# Minibinder design against a MalT-like TPR protein

The target was the MalT-like TPR region domain-containing protein from Asticcacaulis sp. AC402.

Target sequence: MVSSGKKLAESARSKRRSGDNPGAVTDYTRAEAAYTLEGDKGGRAYCLRHRGDILRELGQTTEGEIRLREAERLYRQLDDPLGLANTLRCLALMRDDIAATALWLEARLLYQSLGVEAGIAEADCHLVSHSRASE

Starting minibinder: MTSKELVKFIIEITESEPYKELTKLLKENGLEDLADIFFKSLRQIAAKNAKSDSADEELKILKKKIKDLLKYGKKYIKKFKKSGKKKKLDD

All structures and binding effects described here were predicted by computer rather than measured.

## 1. Y76V

Y76V was predicted to be highly damaging. Tyr76, in binder helix 4, had hydrogen-bonded to target Glu106 and rested against Leu109 and Leu110. With valine, the binder could not be placed reliably. This short side chain lacks both the ring and the hydroxyl, so it probably could not span that surface.

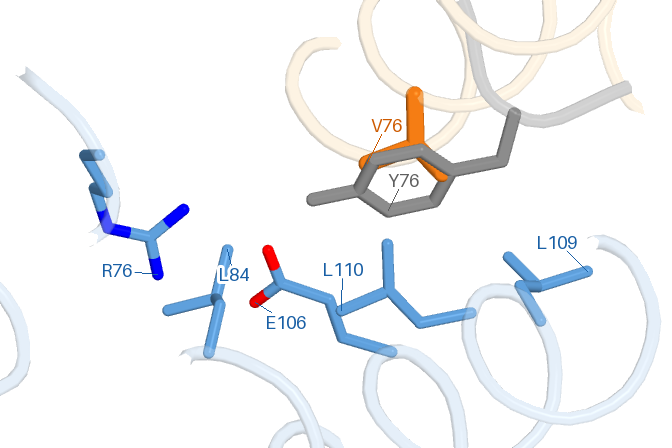
Y76V near target Glu106, Leu109 and Leu110, with the old side chain gray, the new one orange and target residues blue. In every panel, a dashed line is a polar contact in that particular model; the discussion ignores those that don't recur across predictions.

## 2. L6Y + D68W + L69A

Predicted affinity was far lower with L6Y + D68W + L69A, and the binding mode became uncertain. Of these binder residues, only Leu69 in helix 4 had steadily touched the target, at Leu105 and Glu106. Its neighbor Asp68 and Leu6 in helix 1 had not. No single mutation could be blamed.

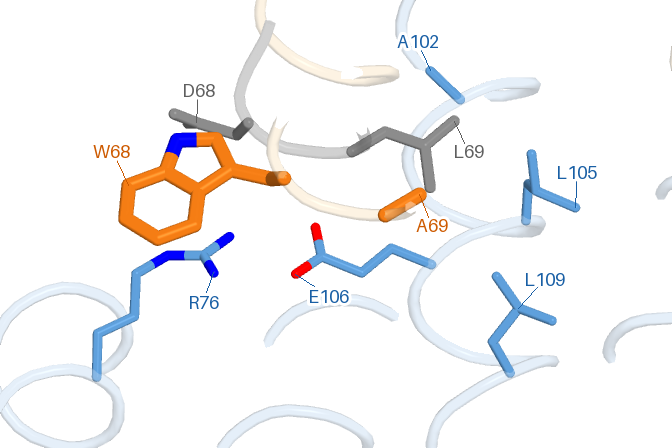
L69A and D68W beside target Arg76, Leu105 and Glu106.

## 3. I37L + S54Y + I61D

I37L + S54Y + I61D was predicted to be advantageous and became the working design. In binder helix 3, Leu37 kept isoleucine's contact with target Val128 but not those with Leu127 and Ser131. The binder's loop residue Tyr54 brushed target Asp97 and Ile98, which serine had not steadily reached. In helix 4, Asp61 gave up isoleucine's faint contact with target Arg95 and Ala99. These modest changes did not reveal which mutation helped.

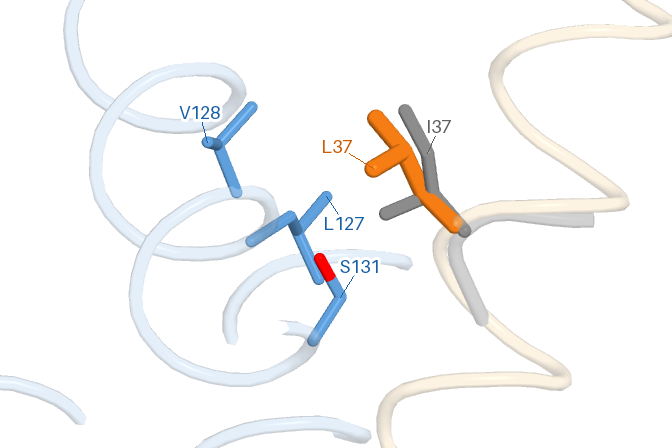
I37L next to target Leu127, Val128 and Ser131.

## 4. L69A

On its own, L69A raised predicted affinity and was carried forward. Binder Leu69 had lain against target Ala102, Leu105 and Glu106, whereas alanine touched only Glu106. Elsewhere, binder Leu22 reached target Leu105, and binder Lys48 and Asn49 formed a salt bridge and a backbone hydrogen bond, respectively, with target Asp96. Binder Tyr76 lost its hydrogen bond to target Glu106. The smaller side chain may have let the helices settle more favorably.

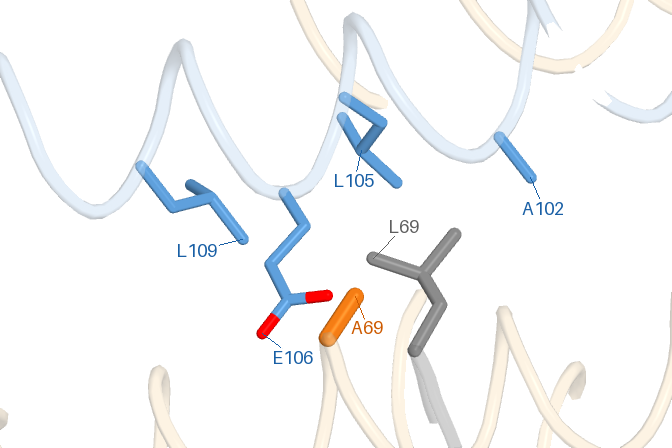
L69A facing target Ala102, Leu105 and Glu106.

## 5. L31S + I45V + Y76P

L31S + I45V + Y76P was predicted to be severely damaging, leaving no dependable model of the complex. Binder Leu31, in a loop, had touched target Gln112. Ile45 in helix 3 had covered target Asp96, Asp97, Ile98 and His130, and Tyr76 had met target Pro81 and Leu110. Every mutation shrank a contacting side chain, and proline may also have disrupted helix 4.

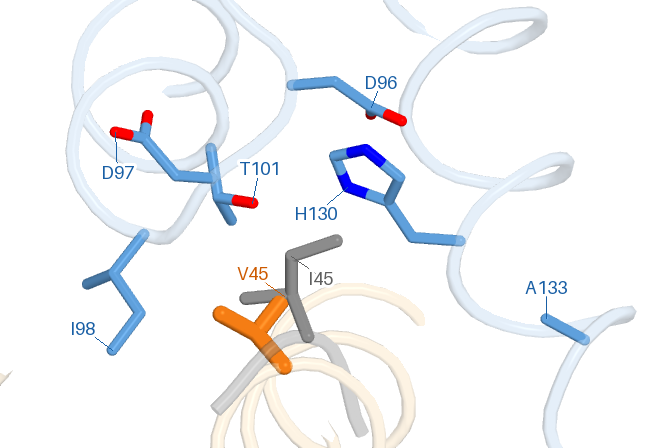
I45V among target Asp96, Asp97, Ile98 and His130.

## 6. F80L

F80L lowered predicted affinity sharply. In the loop after binder helix 4, Phe80 had leaned on target Ser113, while leucine met Gln112 instead. Binder Ile77 gained target Leu109, but binder Lys48 lost target Ala133. A flat ring may suit this edge better than a branched chain, although the contacts hardly explained so large a drop.

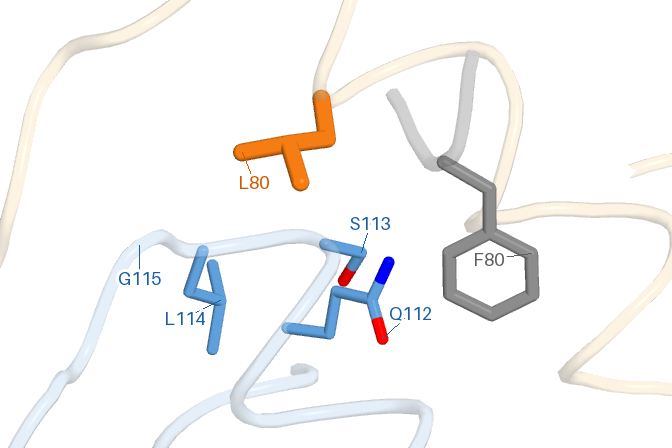
F80L near target Gln112 and Ser113, with the old binder overlaid on the new pose.

## 7. L31F + K48E + F80K

The L31F + K48E + F80K variant had much lower predicted affinity. Binder positions 31 and 80 still touched target Gln112 and Ser113, respectively. In helix 3, however, Glu48 lost lysine's salt bridge to target Asp96 and its contact with Ala133, and only grazed Arg132. Reversing the charge near an aspartate was a plausible cause, as was losing the ring at 80.

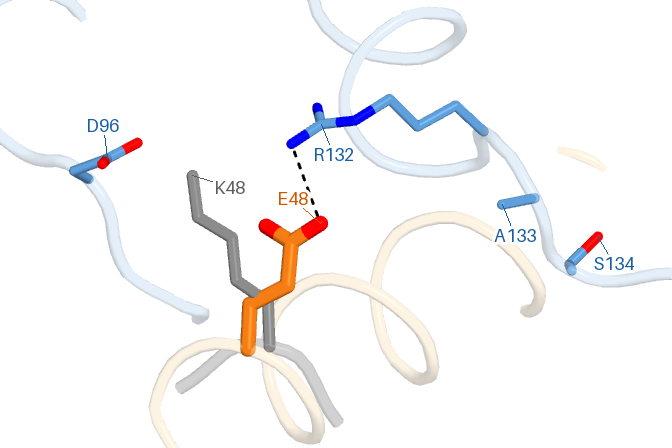
K48E near target Asp96, Arg132 and Ala133.

## 8. Y54K

Y54K was predicted to be very damaging. Binder Tyr54 had rested on target Ile98, but lysine found no lasting partner. Binder Lys48 also lost its hold on target Asp96 and Ala133. The ring probably covered the hydrophobic isoleucine in a way that a flexible, charged chain could not.

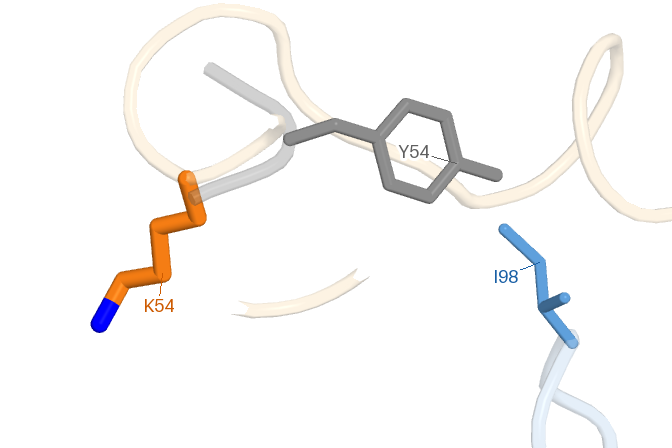
Y54K beside target Ile98.

## 9. K65Y + A69H + Y76K

Predicted affinity fell with K65Y + A69H + Y76K, all in binder helix 4. Tyr65 removed a positive charge near target Arg69 and lay against it, keeping Ala99 and Leu103. His69 hydrogen-bonded to target Glu106 and reached Ala102 and Leu103. Lys76 kept target Leu110, traded Pro81 for Leu109 and hydrogen-bonded to Ser113. These gains apparently did not offset the losses, which included the contacts of binder Leu22 and Leu26 with target Leu105 and Leu109.

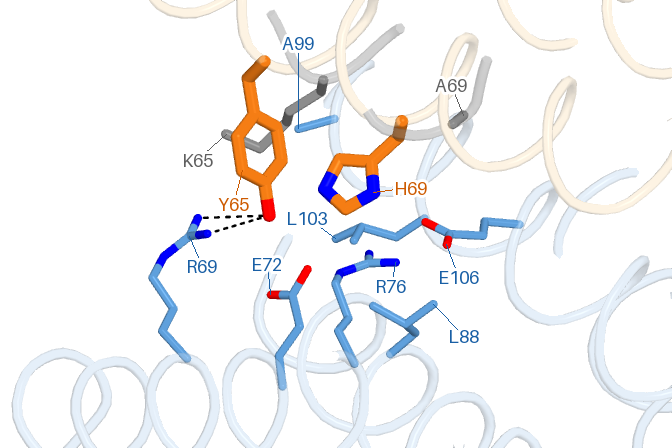
K65Y and A69H near target Arg69, Leu103 and Glu106, with the old binder overlaid on the new pose.

## 10. I45L + Y54S + A69L

For I45L + Y54S + A69L, predicted affinity was far lower. Binder Leu45 kept most of isoleucine's contacts but missed target Asp96, and Ser54 no longer reached target Ile98. Binder Leu69 regained target Ala102 and Leu105, while binder Leu22 lost that same leucine. The result fitted the earlier preferences for tyrosine at 54 and alanine at 69 without isolating either.

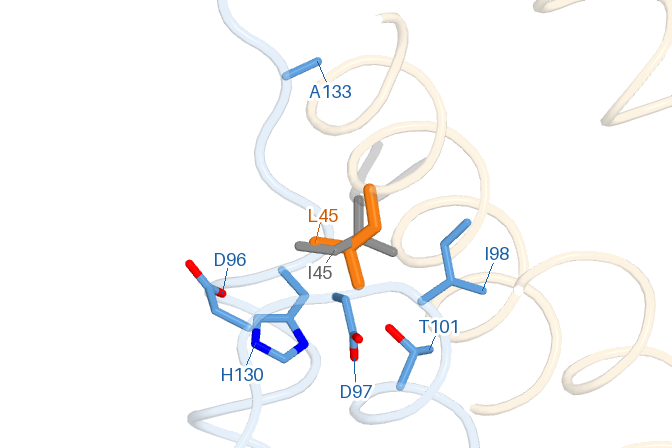
I45L near target Asp96, Asp97, Ile98 and His130.

## 11. K87N

K87N was predicted to be damaging. Lys87, in the binder's C-terminal tail, had no steady target contact, and asparagine only skimmed target Leu114 and Val116. Binder Lys48 lost target Ala133. These small differences offered no clear explanation.

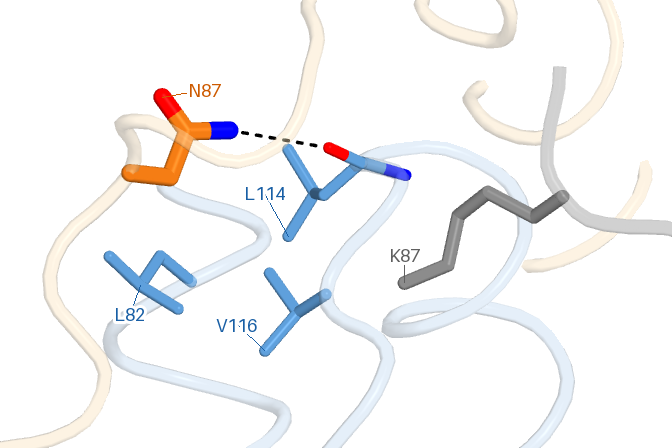
K87N near target Leu114 and Val116, with the old binder overlaid on the new pose.

## 12. L22K

With L22K, predicted affinity dropped steeply and the binder had no trustworthy placement. Leu22, in binder helix 2, had contacted target Leu105. Lysine probably brought an unpaired charge to this hydrophobic patch, and may also have unsettled the binder's own fold.

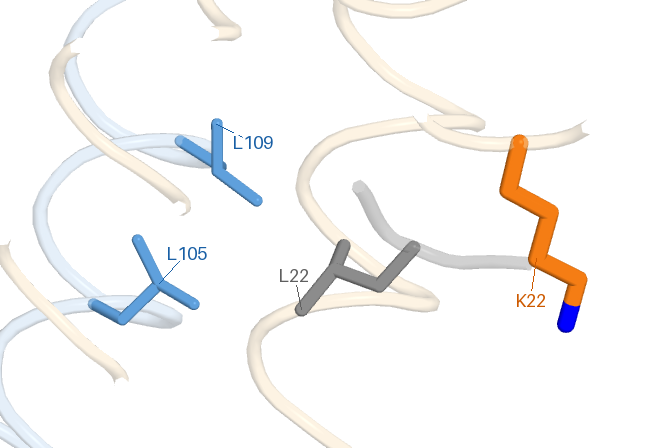
L22K near target Leu105 and Leu109, with the variant overlaid on the earlier design's pose.

## 13. D68K

D68K was predicted to be strongly damaging. In the working design, binder Asp68 formed a salt bridge with target Arg76, despite lying near the acidic Glu72 and Glu106. Lysine engaged none of them, and binder Leu22, Leu26 and Phe38 lost hydrophobic contacts. Pairing with the arginine seemed to matter more than avoiding the glutamates.

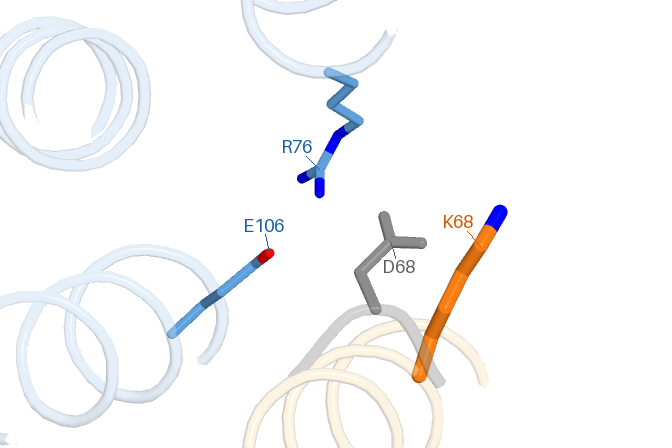
D68K beside target Arg76 and Glu106.

## 14. N49A

N49A gave higher predicted affinity and joined the working design. Asn49, in binder helix 3, had hydrogen-bonded to the backbone of target Asp96, while alanine made no steady contact. The binder shifted: its Leu22 and Leu34 left target Leu105, Leu22 and Phe38 gained target Leu109, and Leu34 gained target Gln112. Releasing the hydrogen bond may have allowed a better overall fit.

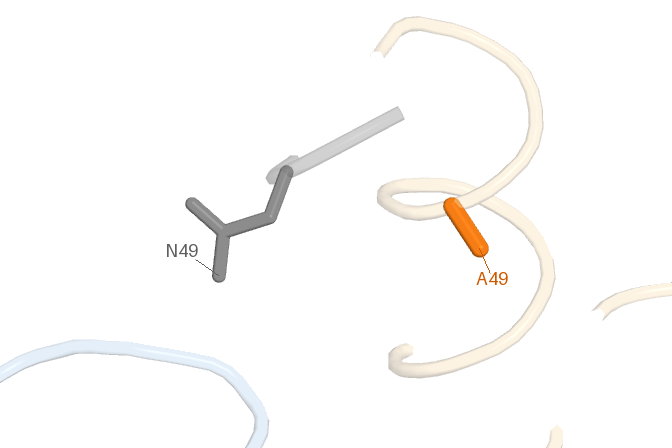
N49A, with the old binder overlaid on the new pose and no target residue near enough to draw.

## 15. L26F + Y72N + K86Y

L26F + Y72N + K86Y was predicted to be highly damaging, and no reliable binding mode emerged. Binder Leu26 in helix 2 had touched target Leu109, Tyr72 in helix 4 had lain against target Arg76, and Lys86 in the tail had met target Gly115. Crowding at 26 or losing the ring beside the arginine could have contributed.

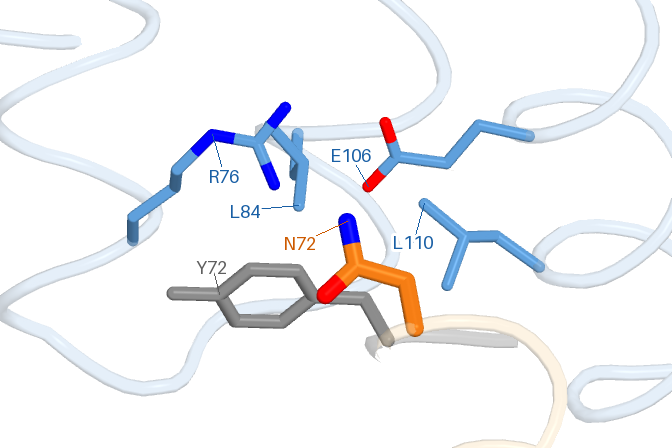
Y72N near target Arg76 and Glu106, with the variant overlaid on the earlier design's pose.

## 16. S41W + A69V + Y76H

Predicted affinity was much lower for S41W + A69V + Y76H. In binder helix 3, Trp41 left serine's partner, target Leu105, for Ile98, Thr101 and Ala102, hydrogen-bonding to the Ile98 backbone. Binder Val69 moved from target Leu105 and Glu106 to Ala102. Binder His76 kept target Leu110 but lost Pro81, and hydrogen-bonded to Glu106 instead of Asp79. The added bulk may have driven the accompanying shift, which pulled binder Leu22 and Leu26 off target Leu109.

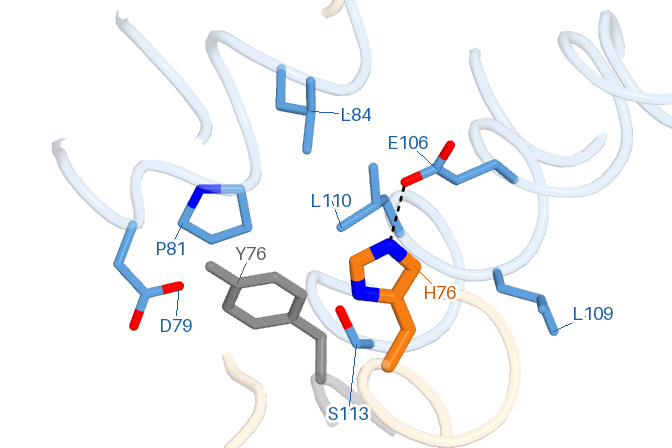
Y76H among target Asp79, Pro81, Glu106 and Leu110.

## 17. S41T + S52Q + F80Y

S41T + S52Q + F80Y was predicted to be advantageous and became the working design. Binder Thr41 stayed against target Leu105, and loop position 52 still had no steady contact. Binder Tyr80 kept target Ser113 and exchanged Pro81 for Gln112, while binder Ile45 moved from target Ile98 to Ala102. Threonine's methyl could suit the leucine, and tyrosine's hydroxyl the polar edge, but neither was tested alone.

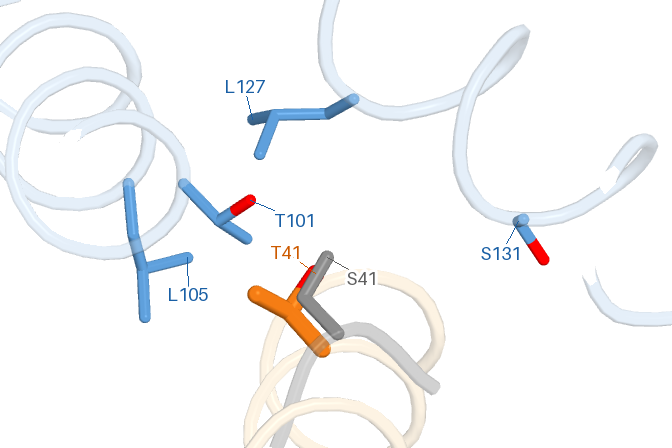
S41T near target Thr101, Leu105 and Leu127.

## 18. L26I + K75Q + L89I

L26I + K75Q + L89I greatly lowered predicted affinity and was not kept. Binder Ile26 retained only a faint version of leucine's contact with target Leu109, and Gln75 in helix 4 lost lysine's salt bridge to target Asp79. In the tail, Ile89 met target Ala118 and Gly119, where leucine had only brushed Val116. That gain apparently could not make up for the losses.

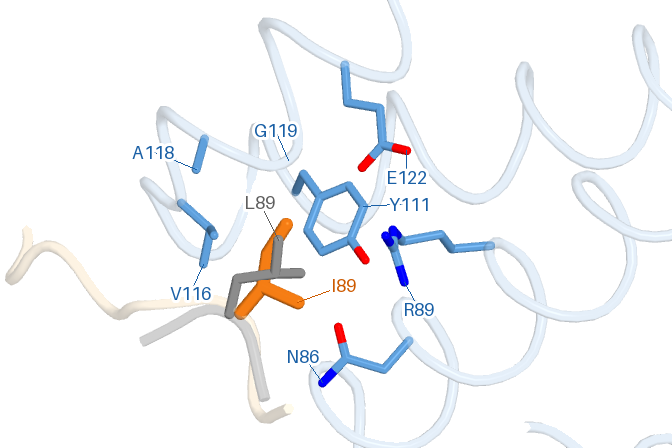
L89I near target Val116, Ala118 and Gly119.

## Final design

Variant 17 was the best overall, carrying I37L + S41T + N49A + S52Q + S54Y + I61D + L69A + F80Y. Its predicted affinity was far higher than that of the starting design, and its interface was modelled with confidence.

Final sequence: MTSKELVKFIIEITESEPYKELTKLLKENGLEDLADLFFKTLRQIAAKAAKQDYADEELKDLKKKIKDALKYGKKYIKKYKKSGKKKKLDD

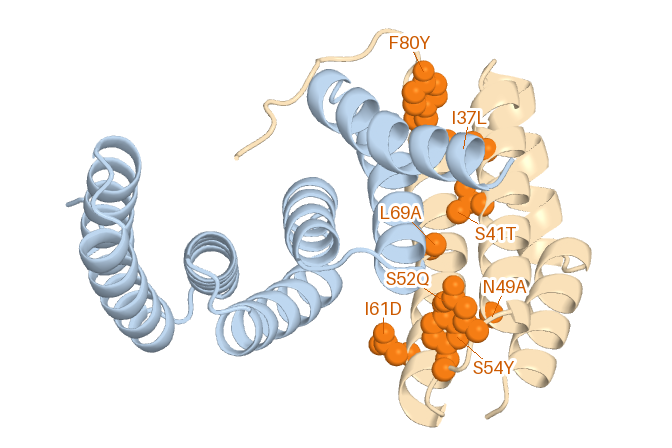
The final complex, with the target pale blue, the binder pale orange and side chains that differ from the start shown as orange spheres.

## What the predictions favored

The predictions favored hydrophobic cover for target Leu105 and Leu109, supplied by binder Leu26, Leu34 and Phe38, with the compact Thr41 and Ala69 alongside. Binder Leu37 and Ile45 extended this surface to target Leu127, Thr101 and Ala102.

Aromatic residues suited the margins: binder Tyr54 at target Ile98, Tyr76 at Asp79, Pro81 and Leu110, and phenylalanine or tyrosine at binder position 80 by target Ser113. Binder Asp68 supplied the acid for target Arg76, which binder Tyr72 also flanked. Binder Lys75 and Lys86 paired with target Asp79 and Glu117, although neither lysine was tested alone.

On the binder, the predictions argued against lysine at 22, 54 or 68, valine at 76, leucine at 80 and asparagine at 87. Extra contacts were not always an advantage: alanine at 49 and at 69 each gave up direct interactions yet raised predicted affinity, probably by letting the binder sit better as a whole.